# Antibody substitutions against a Gfo/Idh/MocA-like domain

A tryptophan on a strand near the N terminus distinguished the site, amid acidic residues and short helices. The target was a Gfo/Idh/MocA-like oxidoreductase N-terminal domain-containing protein from Alphaproteobacteria, and the binder an antibody Fv. All structures and binding outcomes were computed, not measured.

Target sequence: MNSKTIWVGVIGAGGNTRARHIPGLQVLPGVEIVAVANRTPRSGKRVADEFAIPHLADDWRAIIDDDGIDAVCIGTPGRICTPR

Starting Fv: VH: EVQLVESGGGLVQPDGSLRLSCAVSGYTSKGFVLFNWIRQTPGKGLEWVASVSKGGRANYNPSVKGRITISRDGSKNTFYLQMNSLRAEDTAVYYCAKDVVLNGSLVTDVWGQGTLVTVSS VL: DIQLTQSPSSLSASVGDRVTITCRASKSIKSSFLNSLNWYQQKPGRAPKLLIYAASKLQSGVPSRFSGSGSGTDFTLTISSLQPEDFATYYCQQYSLSSSTFGQGTKVEIK

Co-folded model of the target and the binder:
């Protein structure tokens, strides 16, 4: 298998990340967003519900530490997705 | 309501091959979806075999590595378990199952009825 | 990988009894959204049915006599007052995105 679908976690899904980066990722073949962690539980839940993301993490370290997540996208301004 | 129906079970000789199918109905979610094969024997109980996401990411129990492949049809209403080099210990009832989102977590909650695979010579 | 050991392997009980089943993990199950301990009920000839997820959360439609507790390596399923429909086999499961493991099961039989 020369290619496979990657599982992406998103940290800090604020304005531009929510409006542009998540929709852009979700249309890419071979990319699935599996988790989101925001600074507050309320804002994270809003993003998870809006984009049908299955895991809402209270702690961004859970996303960094999970062996099943292939890449992490950090939504602080100027950040881009980094392969793991 | 979501329903899963397994098919393709039966009697097969050792070192043989068999393909199981899981037909999924009543499912319309556009988000992340994960499907599973889980098997059961009287002696070992329940054993997770493999999973595949809507986008095709597959994961396998190490005990079946190299002999078993999980996949989805391009239509995404059916997923499969291809089993090769079958052994007596692969004799089991095979369930297909779907994960659902409950309070911000995935959990395996929807199961099919099971299909029996018997490996004997 | 995590191995799960249930205790007891079987038990006999009467209607109305309080039943406690334990599940011990070989490694700590870190409380996270991506890694959880679940409980299932299975009757002969039928697929498993989810009772408890995330160690202690009751699935919709499951009677309140079922409860789960525990963290780390030690988890418990409790049936506060056993009913005739509760005679079944119970399994714990450790779930993660990329794998899962089940306990060997606990059969609850009528005394």
């Amino acid at each position: 298998m020369n290619s496979k679908t990657i599982w992406v976690g998103v940290i800090g899904a604020g304005g531009n990340t929510r409006a542009r980066h998540i929709p852009g990722l979700q249309v890419l073949p071979g990319v699935e967003i599996v988790a989101v962690a925001n600074r507050t539980p309320r804002s994270g839940k809003r993003v998870a519900d809006e984009f049908a993301i299955p895991h809402l993490a209270d702690d961004w370290r859970a996303i960094i530490d999970d062996d099943g997540i292939d890449a992490v996208c950090i939504g602080t301004p100027g950040r881009i997705c980094t392969p793991r | 309501e979501v329903q899963l129906v397994e098919s393709g079970g039966g009697l097969v000789q050792p070192d043989g091959s068999l393909r199981l199918s899981c037909a999924v109905s009543g499912y319309t979610s556009k988000g992340f979806v994960l499907f599973n094969w889980i098997r059961q024997t009287p002696g070992k109980g329940l054993e997770w075999v493999a999973s595949v996401s809507k986008g095709g990411r597959a994961n396998y129990n190490p005990s079946v590595k190299g002999r078993i492949t999980i996949s989805r049809d391009g239509s995404k209403n059916t997923f499969y378990l291809q089993m090769n080099s079958l052994r007596a210990e692969d004799t089991a009832v095979y369930y297909c199952a779907k994960d659902v989102v409950l309070n911000g977590s995935l959990v395996t909650d929807v199961w099919g009825q099971g299909t029996l695979v018997t490996v004997s010579s | 990988d995590i191995q799960l050991t249930q205790s007891p392997s079987s038990l006999s009980a009467s209607v109305g009894d309080r039943v406690t089943i334990t599940c011990r993990a070989s490694k700590s199950i870190k409380s996270s959204f991506l890694n959880s301990l679940n409980w299932y009920q299975q009757k002969p000839g039928r697929a498993p049915k989810l009772l408890i997820y995330a160690a202690s959360k009751l699935q919709s439609g499951v009677p309140s006599r079922f409860s789960g507790s525990g963290s780390g390596t030690d988890f418990t399923l409790t049936i506060s007052s056993l009913q005739p429909e509760d005679f079944a086999t119970y399994y714990c499961q450790q779930y993660s995105l990329s794998s899962s493991t089940f306990g060997q099961g606990t059969k609850v039989e009528i005394k």

Numbering is sequential along each chain. H: and L: mark the heavy and light chains; unprefixed residues belong to the target. Each round modified, and was compared with, the template, the best design so far.

## H:p.Ser53Met/H:p.Gly104Tyr/H:p.Ser105Tyr

In CDR-H2, H:Ser53 touched Trp7 and hydrogen-bonded to Glu32. In CDR-H3, H:Gly104 paired backbones with Leu56, while H:Ser105 grazed Pro54 and His55. The variant was predicted to bind far worse. It had no reliable pose, and no single enlargement could be blamed.

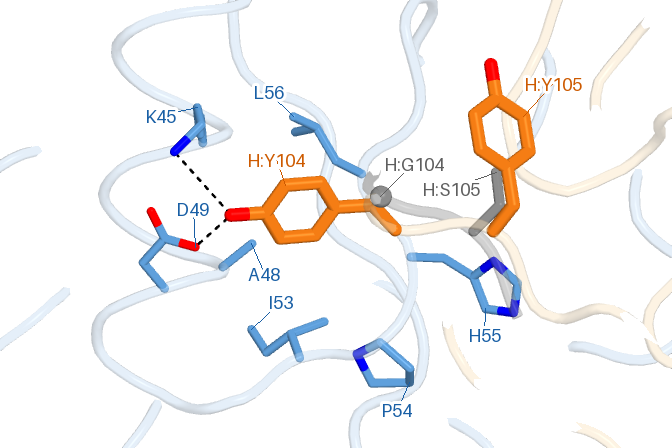
H:p.Gly104Tyr/H:p.Ser105Tyr near Asp49, Pro54 and Leu56, with old side chains gray, new ones orange and target residues blue. Only one of the repeated predictions is pictured each time, with dashes for its possible hydrogen bonds; the text counts only contacts that most of the models share.

## H:p.Ser105Arg

The lightly engaged H:Ser105 was now replaced alone. Predicted binding improved, making this the template. Arginine formed a backbone-to-backbone hydrogen bond with Pro54, suggesting a better-seated loop rather than a charge pairing.

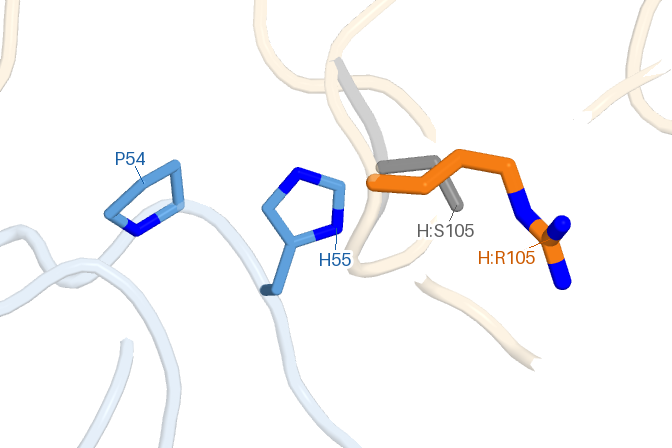
H:p.Ser105Arg beside Pro54 and His55.

## H:p.Leu34Ala

H:Leu34 of CDR-H1 rested against Trp7. With alanine, the Fv was predicted to bind far worse. No dependable pose emerged, probably because a methyl group could not cover the indole ring.

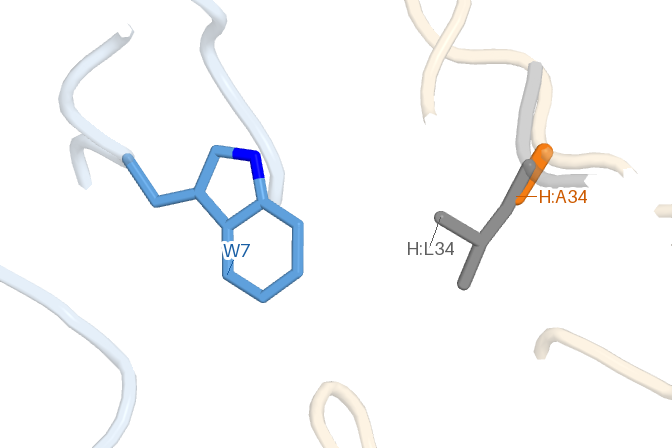
H:p.Leu34Ala beside Trp7.

## H:p.Phe35Trp/H:p.Gly55Lys/L:p.Phe33Gln

H:Phe35 had no steady contact, and H:Gly55 bonded through its backbone to Thr5 and Glu32. L:Phe33 of CDR-L1 lay against Leu56 and Ala57, its backbone bonded to His55. The combination was predicted to bind better and became the template.

Lysine kept glycine's bonds, leaned on Pro29 and Glu32, and hydrogen-bonded to the backbones of Gln26, Leu28 and Val31. Its amine plausibly suited the carbonyls at this helix end. H:Trp35 made no steady contact and L:Gln33 only brushed Ala62, but individual credit remained uncertain.

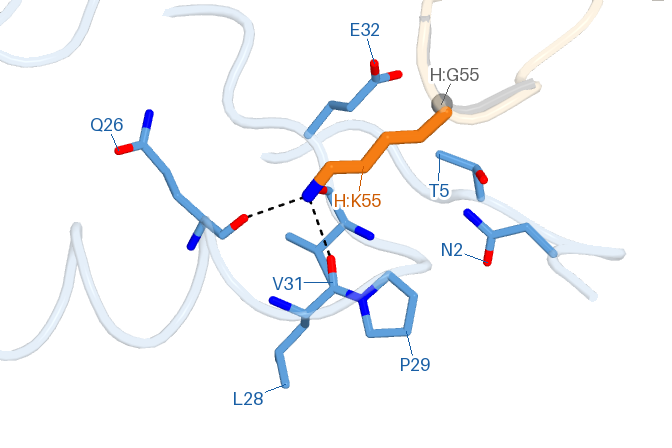
H:p.Gly55Lys with Gln26, Leu28, Pro29 and Val31.

## H:p.Phe32Met/L:p.Leu97Gly

Both original residues touched Trp7 and Val34; H:Phe32 also met Glu32 and Pro54, and L:Leu97 met His55 and Ile69. Binding was predicted to be far worse. The pose became unreliable, perhaps from lost hydrophobic cover on both sides.

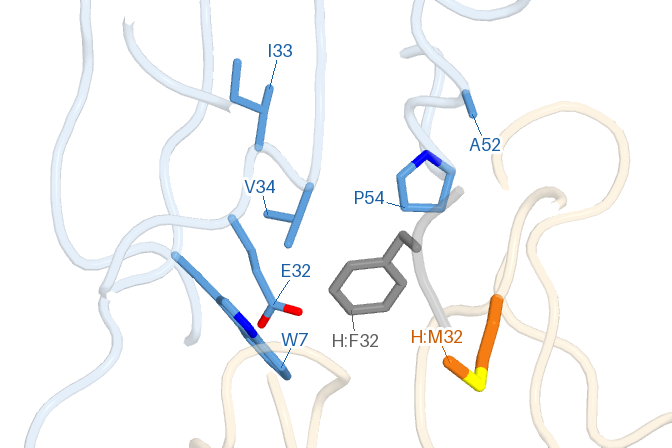
H:p.Phe32Met, overlaid on the earlier pose, near Trp7, Val34 and Pro54.

## H:p.Ala58Thr/H:p.Gly104Tyr

H:Ala58 lacked steady contacts, and H:Gly104 offered only its backbone bond to Leu56. The pair was predicted to bind better and was carried forward.

Tyrosine preserved that bond, lay against Lys45, Ala48, Asp49 and Leu56, and hydrogen-bonded to Asp49. H:Leu106 gained a backbone bond to His55, and L:Gln33 now engaged His55 through Asp58. Since H:Thr58 merely grazed Asn2, the ring's reach onto the helix was the likelier cause. Tyrosine here was evidently tolerable, despite the first round.

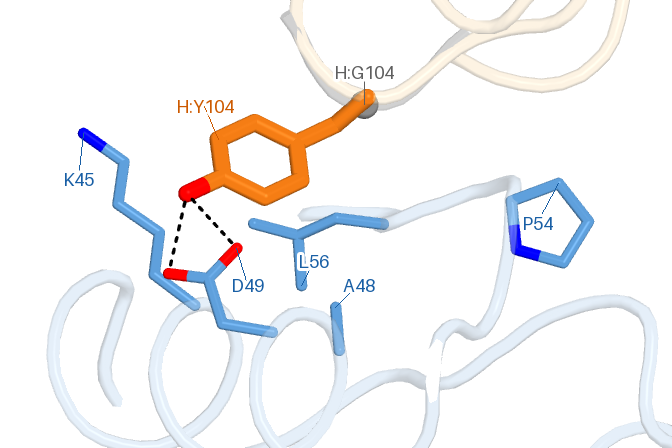
H:p.Gly104Tyr with Lys45, Ala48, Asp49 and Leu56.

## H:p.Gly31Met/H:p.Arg105Tyr

H:Gly31 skimmed Ala52, and H:Arg105 paired backbones with Pro54. This variant was predicted to bind worse. Methionine settled against Ala52, but CDR-H3 lost its backbone bonds at positions 104 to 106 to Leu56, Pro54 and His55. New bonds from H:Tyr104 to His55 and L:Gln33 to Leu56 apparently did not compensate.

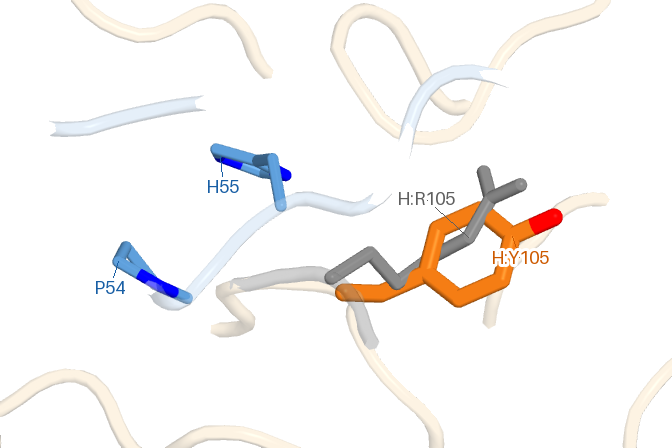
H:p.Arg105Tyr beside Pro54 and His55.

## H:p.Lys55Ser/L:p.Gln33Phe

H:Lys55 reached the Gln26, Leu28 and Val31 backbones, while L:Gln33 hydrogen-bonded to His55 and Asp58. Replacing both worsened predicted binding. Serine bonded to Glu32 but missed those three backbones, and phenylalanine covered Leu56 through Asp58 without hydrogen bonds. Either polar loss could have mattered.

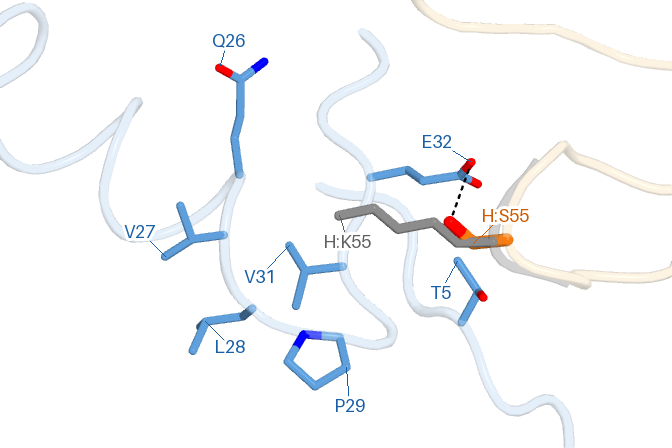
H:p.Lys55Ser near Gln26, Leu28, Val31 and Glu32.

## H:p.Lys55Leu/L:p.Gln33Phe

The same two hydrogen-bonding residues were exchanged for hydrophobic ones. The Fv was predicted to bind worse. Leucine lay against Thr5 and Glu32, and phenylalanine shifted to Ala62 and Asp65. Bulk seemed a poor replacement for hydrogen-bond donors.

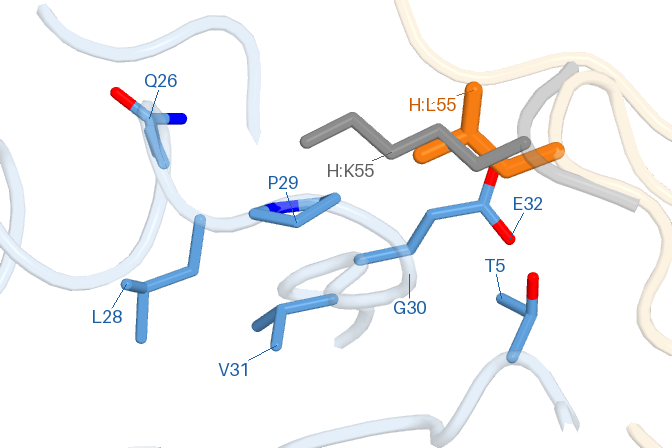
H:p.Lys55Leu near Thr5, Pro29 and Glu32.

## H:p.Lys55Gly/L:p.Gln33Phe

Here the helix-end lysine and the Asp58-binding glutamine reverted to their starting identities. Worse binding was predicted. Glycine retained only its backbone bonds, and phenylalanine touched Leu56 and Ala57. These rounds supported lysine and glutamine as a pair without separating them.

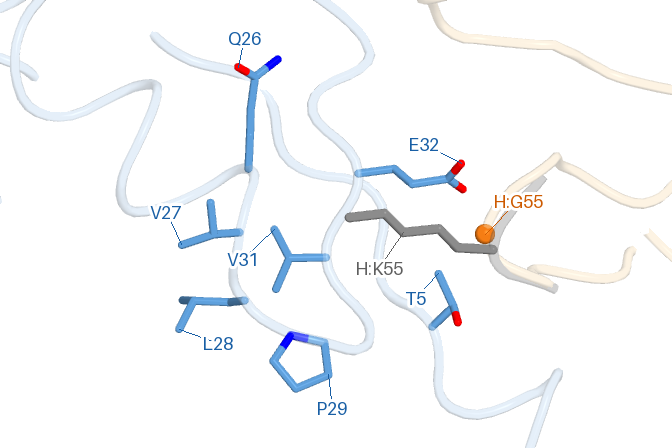
H:p.Lys55Gly near Thr5, Val31 and Glu32.

## H:p.Phe32Met/H:p.Arg57Val/H:p.Tyr104Phe

H:Phe32 covered Trp7 and Val34, and H:Tyr104 bonded to Asp49. H:Arg57 touched Thr5 and Trp7, bonded to the Gly68 backbone and formed a salt bridge with Asp70. The variant was predicted to bind far worse. As in the previous round containing H:Met32, no credible pose resulted, casting suspicion on that substitution without isolating it.

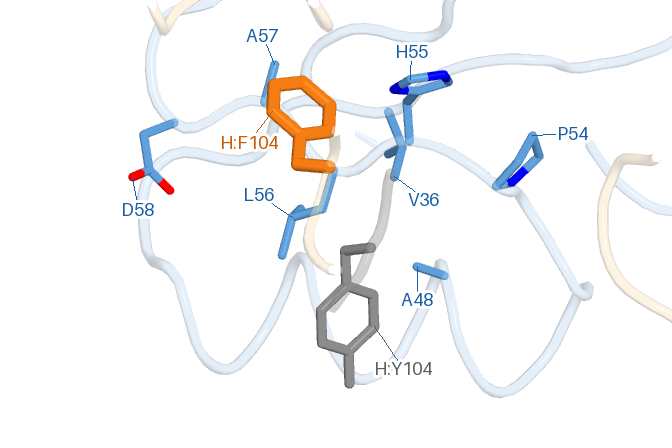
H:p.Tyr104Phe, overlaid on the earlier pose, near Ala48 and Leu56.

## H:p.Val101Arg/L:p.Leu97Tyr

H:Val101 rested on Pro54, and L:Leu97 spanned Trp7, Val34, His55 and Ile69. Predicted binding worsened. Arginine kept Pro54 and added an Asp49 salt bridge and a bond to the Ile53 backbone, whereas tyrosine lost Ile69. The ring may have fitted poorly, though the contacts left the cause unclear.

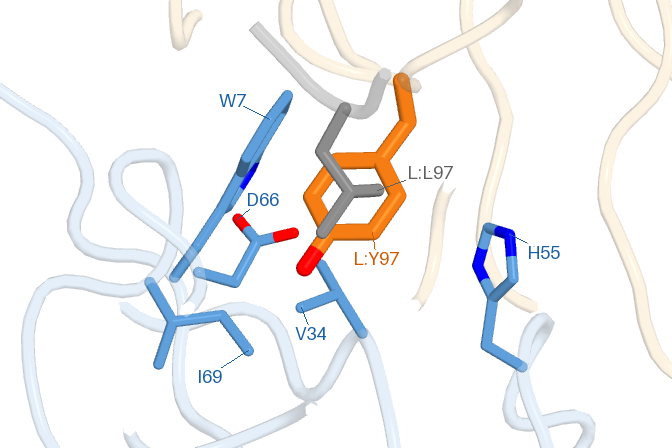
L:p.Leu97Tyr among Trp7, Val34, His55 and Ile69.

## H:p.Gly31Leu/H:p.Ser53Arg

H:Gly31 lay just within reach of Ala52, and H:Ser53 contacted Trp7 and Glu32. The pair was predicted to bind far worse. Leucine found no steady partner. Arginine formed a Glu32 salt bridge, but H:Lys55 lost Pro29 and its backbone bond to Glu32, suggesting crowding.

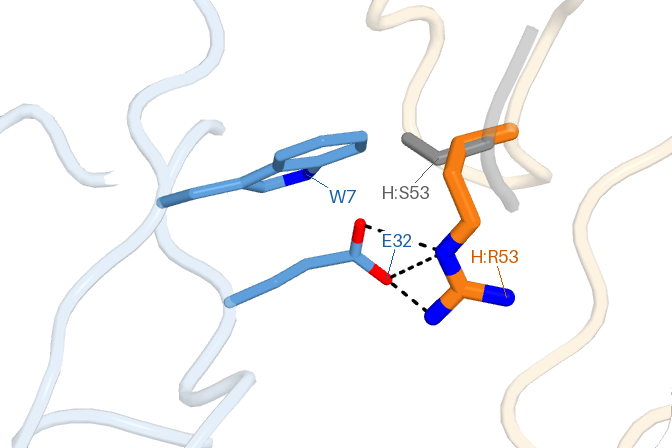
H:p.Ser53Arg beside Trp7 and Glu32.

## H:p.Leu34Met/H:p.Ser53His/L:p.Gln33Val

H:Leu34 and H:Ser53 both met Trp7, and L:Gln33 bonded to Asp58. Far worse binding was predicted. Methionine kept Trp7, histidine only lay against Glu32, and valine lost Asp58. H:Lys55 traded Gln26, Leu28 and Pro29 for a Glu32 salt bridge, possibly displaced by histidine.

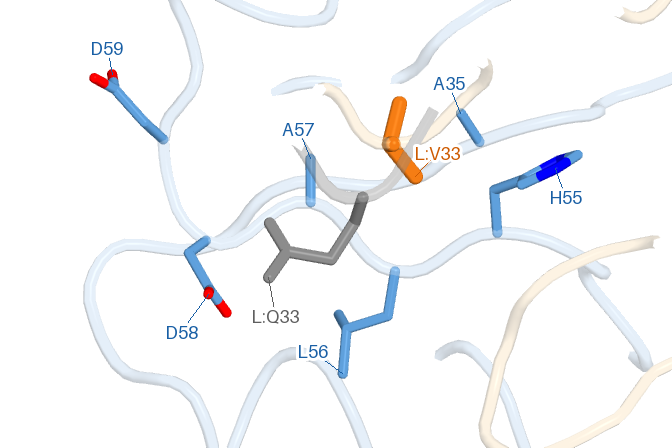
L:p.Gln33Val near His55, Leu56, Ala57 and Asp58.

## H:p.Ser53Asn

This round changed only the serine adjoining Trp7 and Glu32. The Fv was predicted to bind worse. Asparagine retained the Glu32 bond but lost Trp7, and H:Lys55 released Gln26, Leu28 and Pro29. Even modest enlargement apparently disturbed the loop.

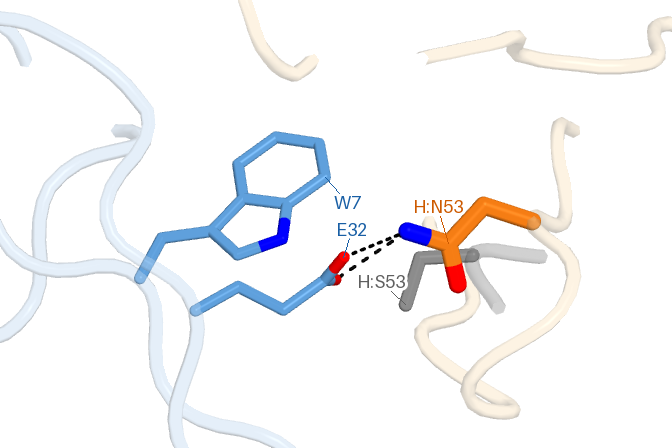
H:p.Ser53Asn beside Trp7 and Glu32.

## H:p.Tyr104Asp/H:p.Leu106Tyr

H:Tyr104 lay along the Lys45 to Asp49 helix, and H:Leu106 covered Pro54 and His55. Their replacement was predicted to bind far worse. Aspartate made no steady contact, perhaps repelled by Asp49. The new tyrosine bonded to His55 but left Pro54, as did H:Arg105; H:Phe32 lost Glu32, and L:Leu97 lost Ile69.

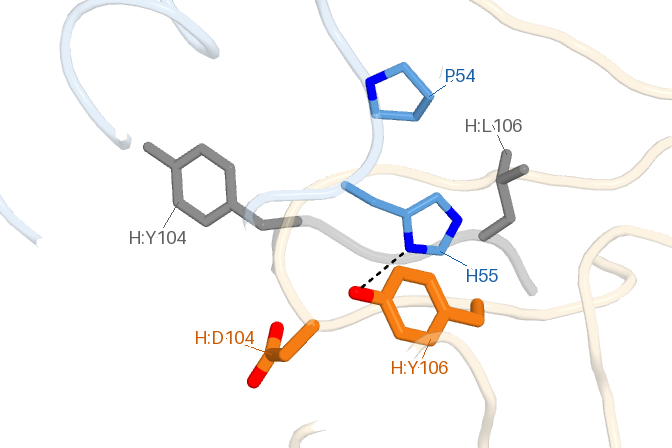
H:p.Tyr104Asp/H:p.Leu106Tyr near Pro54 and His55, with the old binder overlaid on the new pose.

## H:p.Gly31Ile/H:p.Arg57His/L:p.Ser32Val

H:Gly31 and L:Ser32 grazed Ala52 and Ala62 respectively, while H:Arg57 held Gly68 and Asp70. Predicted binding was essentially unchanged, and the template stayed. Isoleucine and valine made no steady contacts, and histidine kept only Thr5 and Trp7, suggesting that the salt bridge was dispensable.

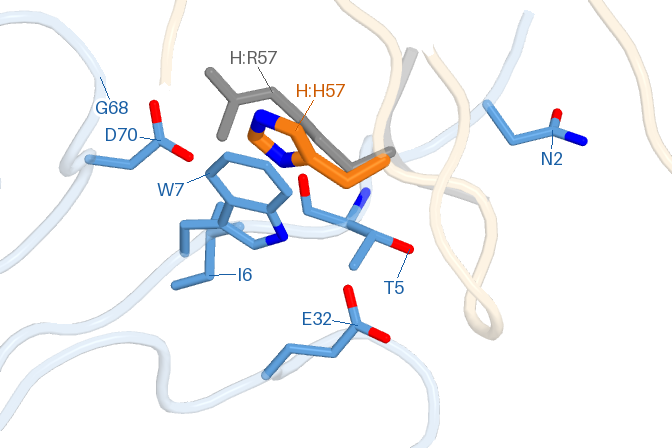
H:p.Arg57His near Thr5, Trp7, Gly68 and Asp70.

## H:p.Ser53Arg/L:p.Asn35Arg

H:Ser53 bonded to Glu32, and L:Asn35 brushed Asp66. With two arginines, the Fv was predicted to bind far worse. L:Arg35 found no steady partner. H:Arg53 kept Trp7 and paired with Glu32, but H:Lys55 lost Gln26, Leu28 and Pro29, again consistent with crowding.

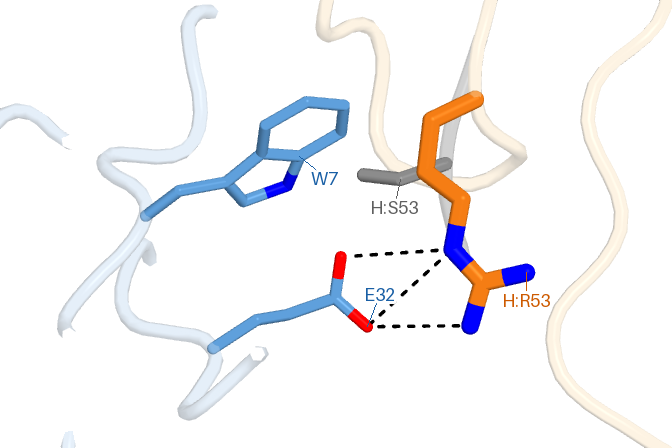
H:p.Ser53Arg with Trp7 and Glu32.

## The resulting design and its substitutions

The best design carried H:p.Phe35Trp/H:p.Gly55Lys/H:p.Ala58Thr/H:p.Gly104Tyr/H:p.Ser105Arg/L:p.Phe33Gln. It was predicted to bind far better than the starting Fv, with a confidently modelled interface.

Final Fv: VH: EVQLVESGGGLVQPDGSLRLSCAVSGYTSKGFVLWNWIRQTPGKGLEWVASVSKKGRTNYNPSVKGRITISRDGSKNTFYLQMNSLRAEDTAVYYCAKDVVLNYRLVTDVWGQGTLVTVSS VL: DIQLTQSPSSLSASVGDRVTITCRASKSIKSSQLNSLNWYQQKPGRAPKLLIYAASKLQSGVPSRFSGSGSGTDFTLTISSLQPEDFATYYCQQYSLSSSTFGQGTKVEIK

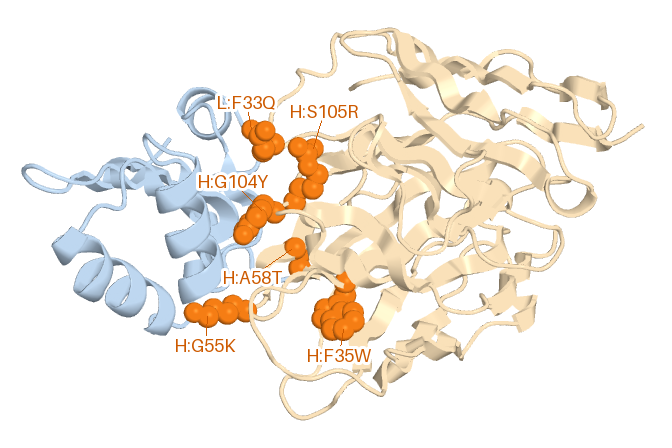
The final complex, with the target pale blue, the binder pale orange and changed side chains as orange spheres.

The predictions favored hydrophobic cover around Trp7 and Val34, supplied by H:Phe32, H:Leu34 and L:Leu97. They favored a small serine at H:53, leaving a long lysine at H:55 free to reach the helix-end backbone. Along Pro54 to Leu56, they preferred backbone bonding from H:Tyr104, H:Arg105 and H:Leu106, with tyrosine also reaching Asp49 and a polar L:Gln33 meeting Asp58. Several preferences rested on combined substitutions.

The predictions argued against trimming the hydrophobic residues, enlarging H:53 or disturbing the CDR-H3 backbone bonds. Although the site was acidic, no variant that added a salt bridge was predicted to bind better.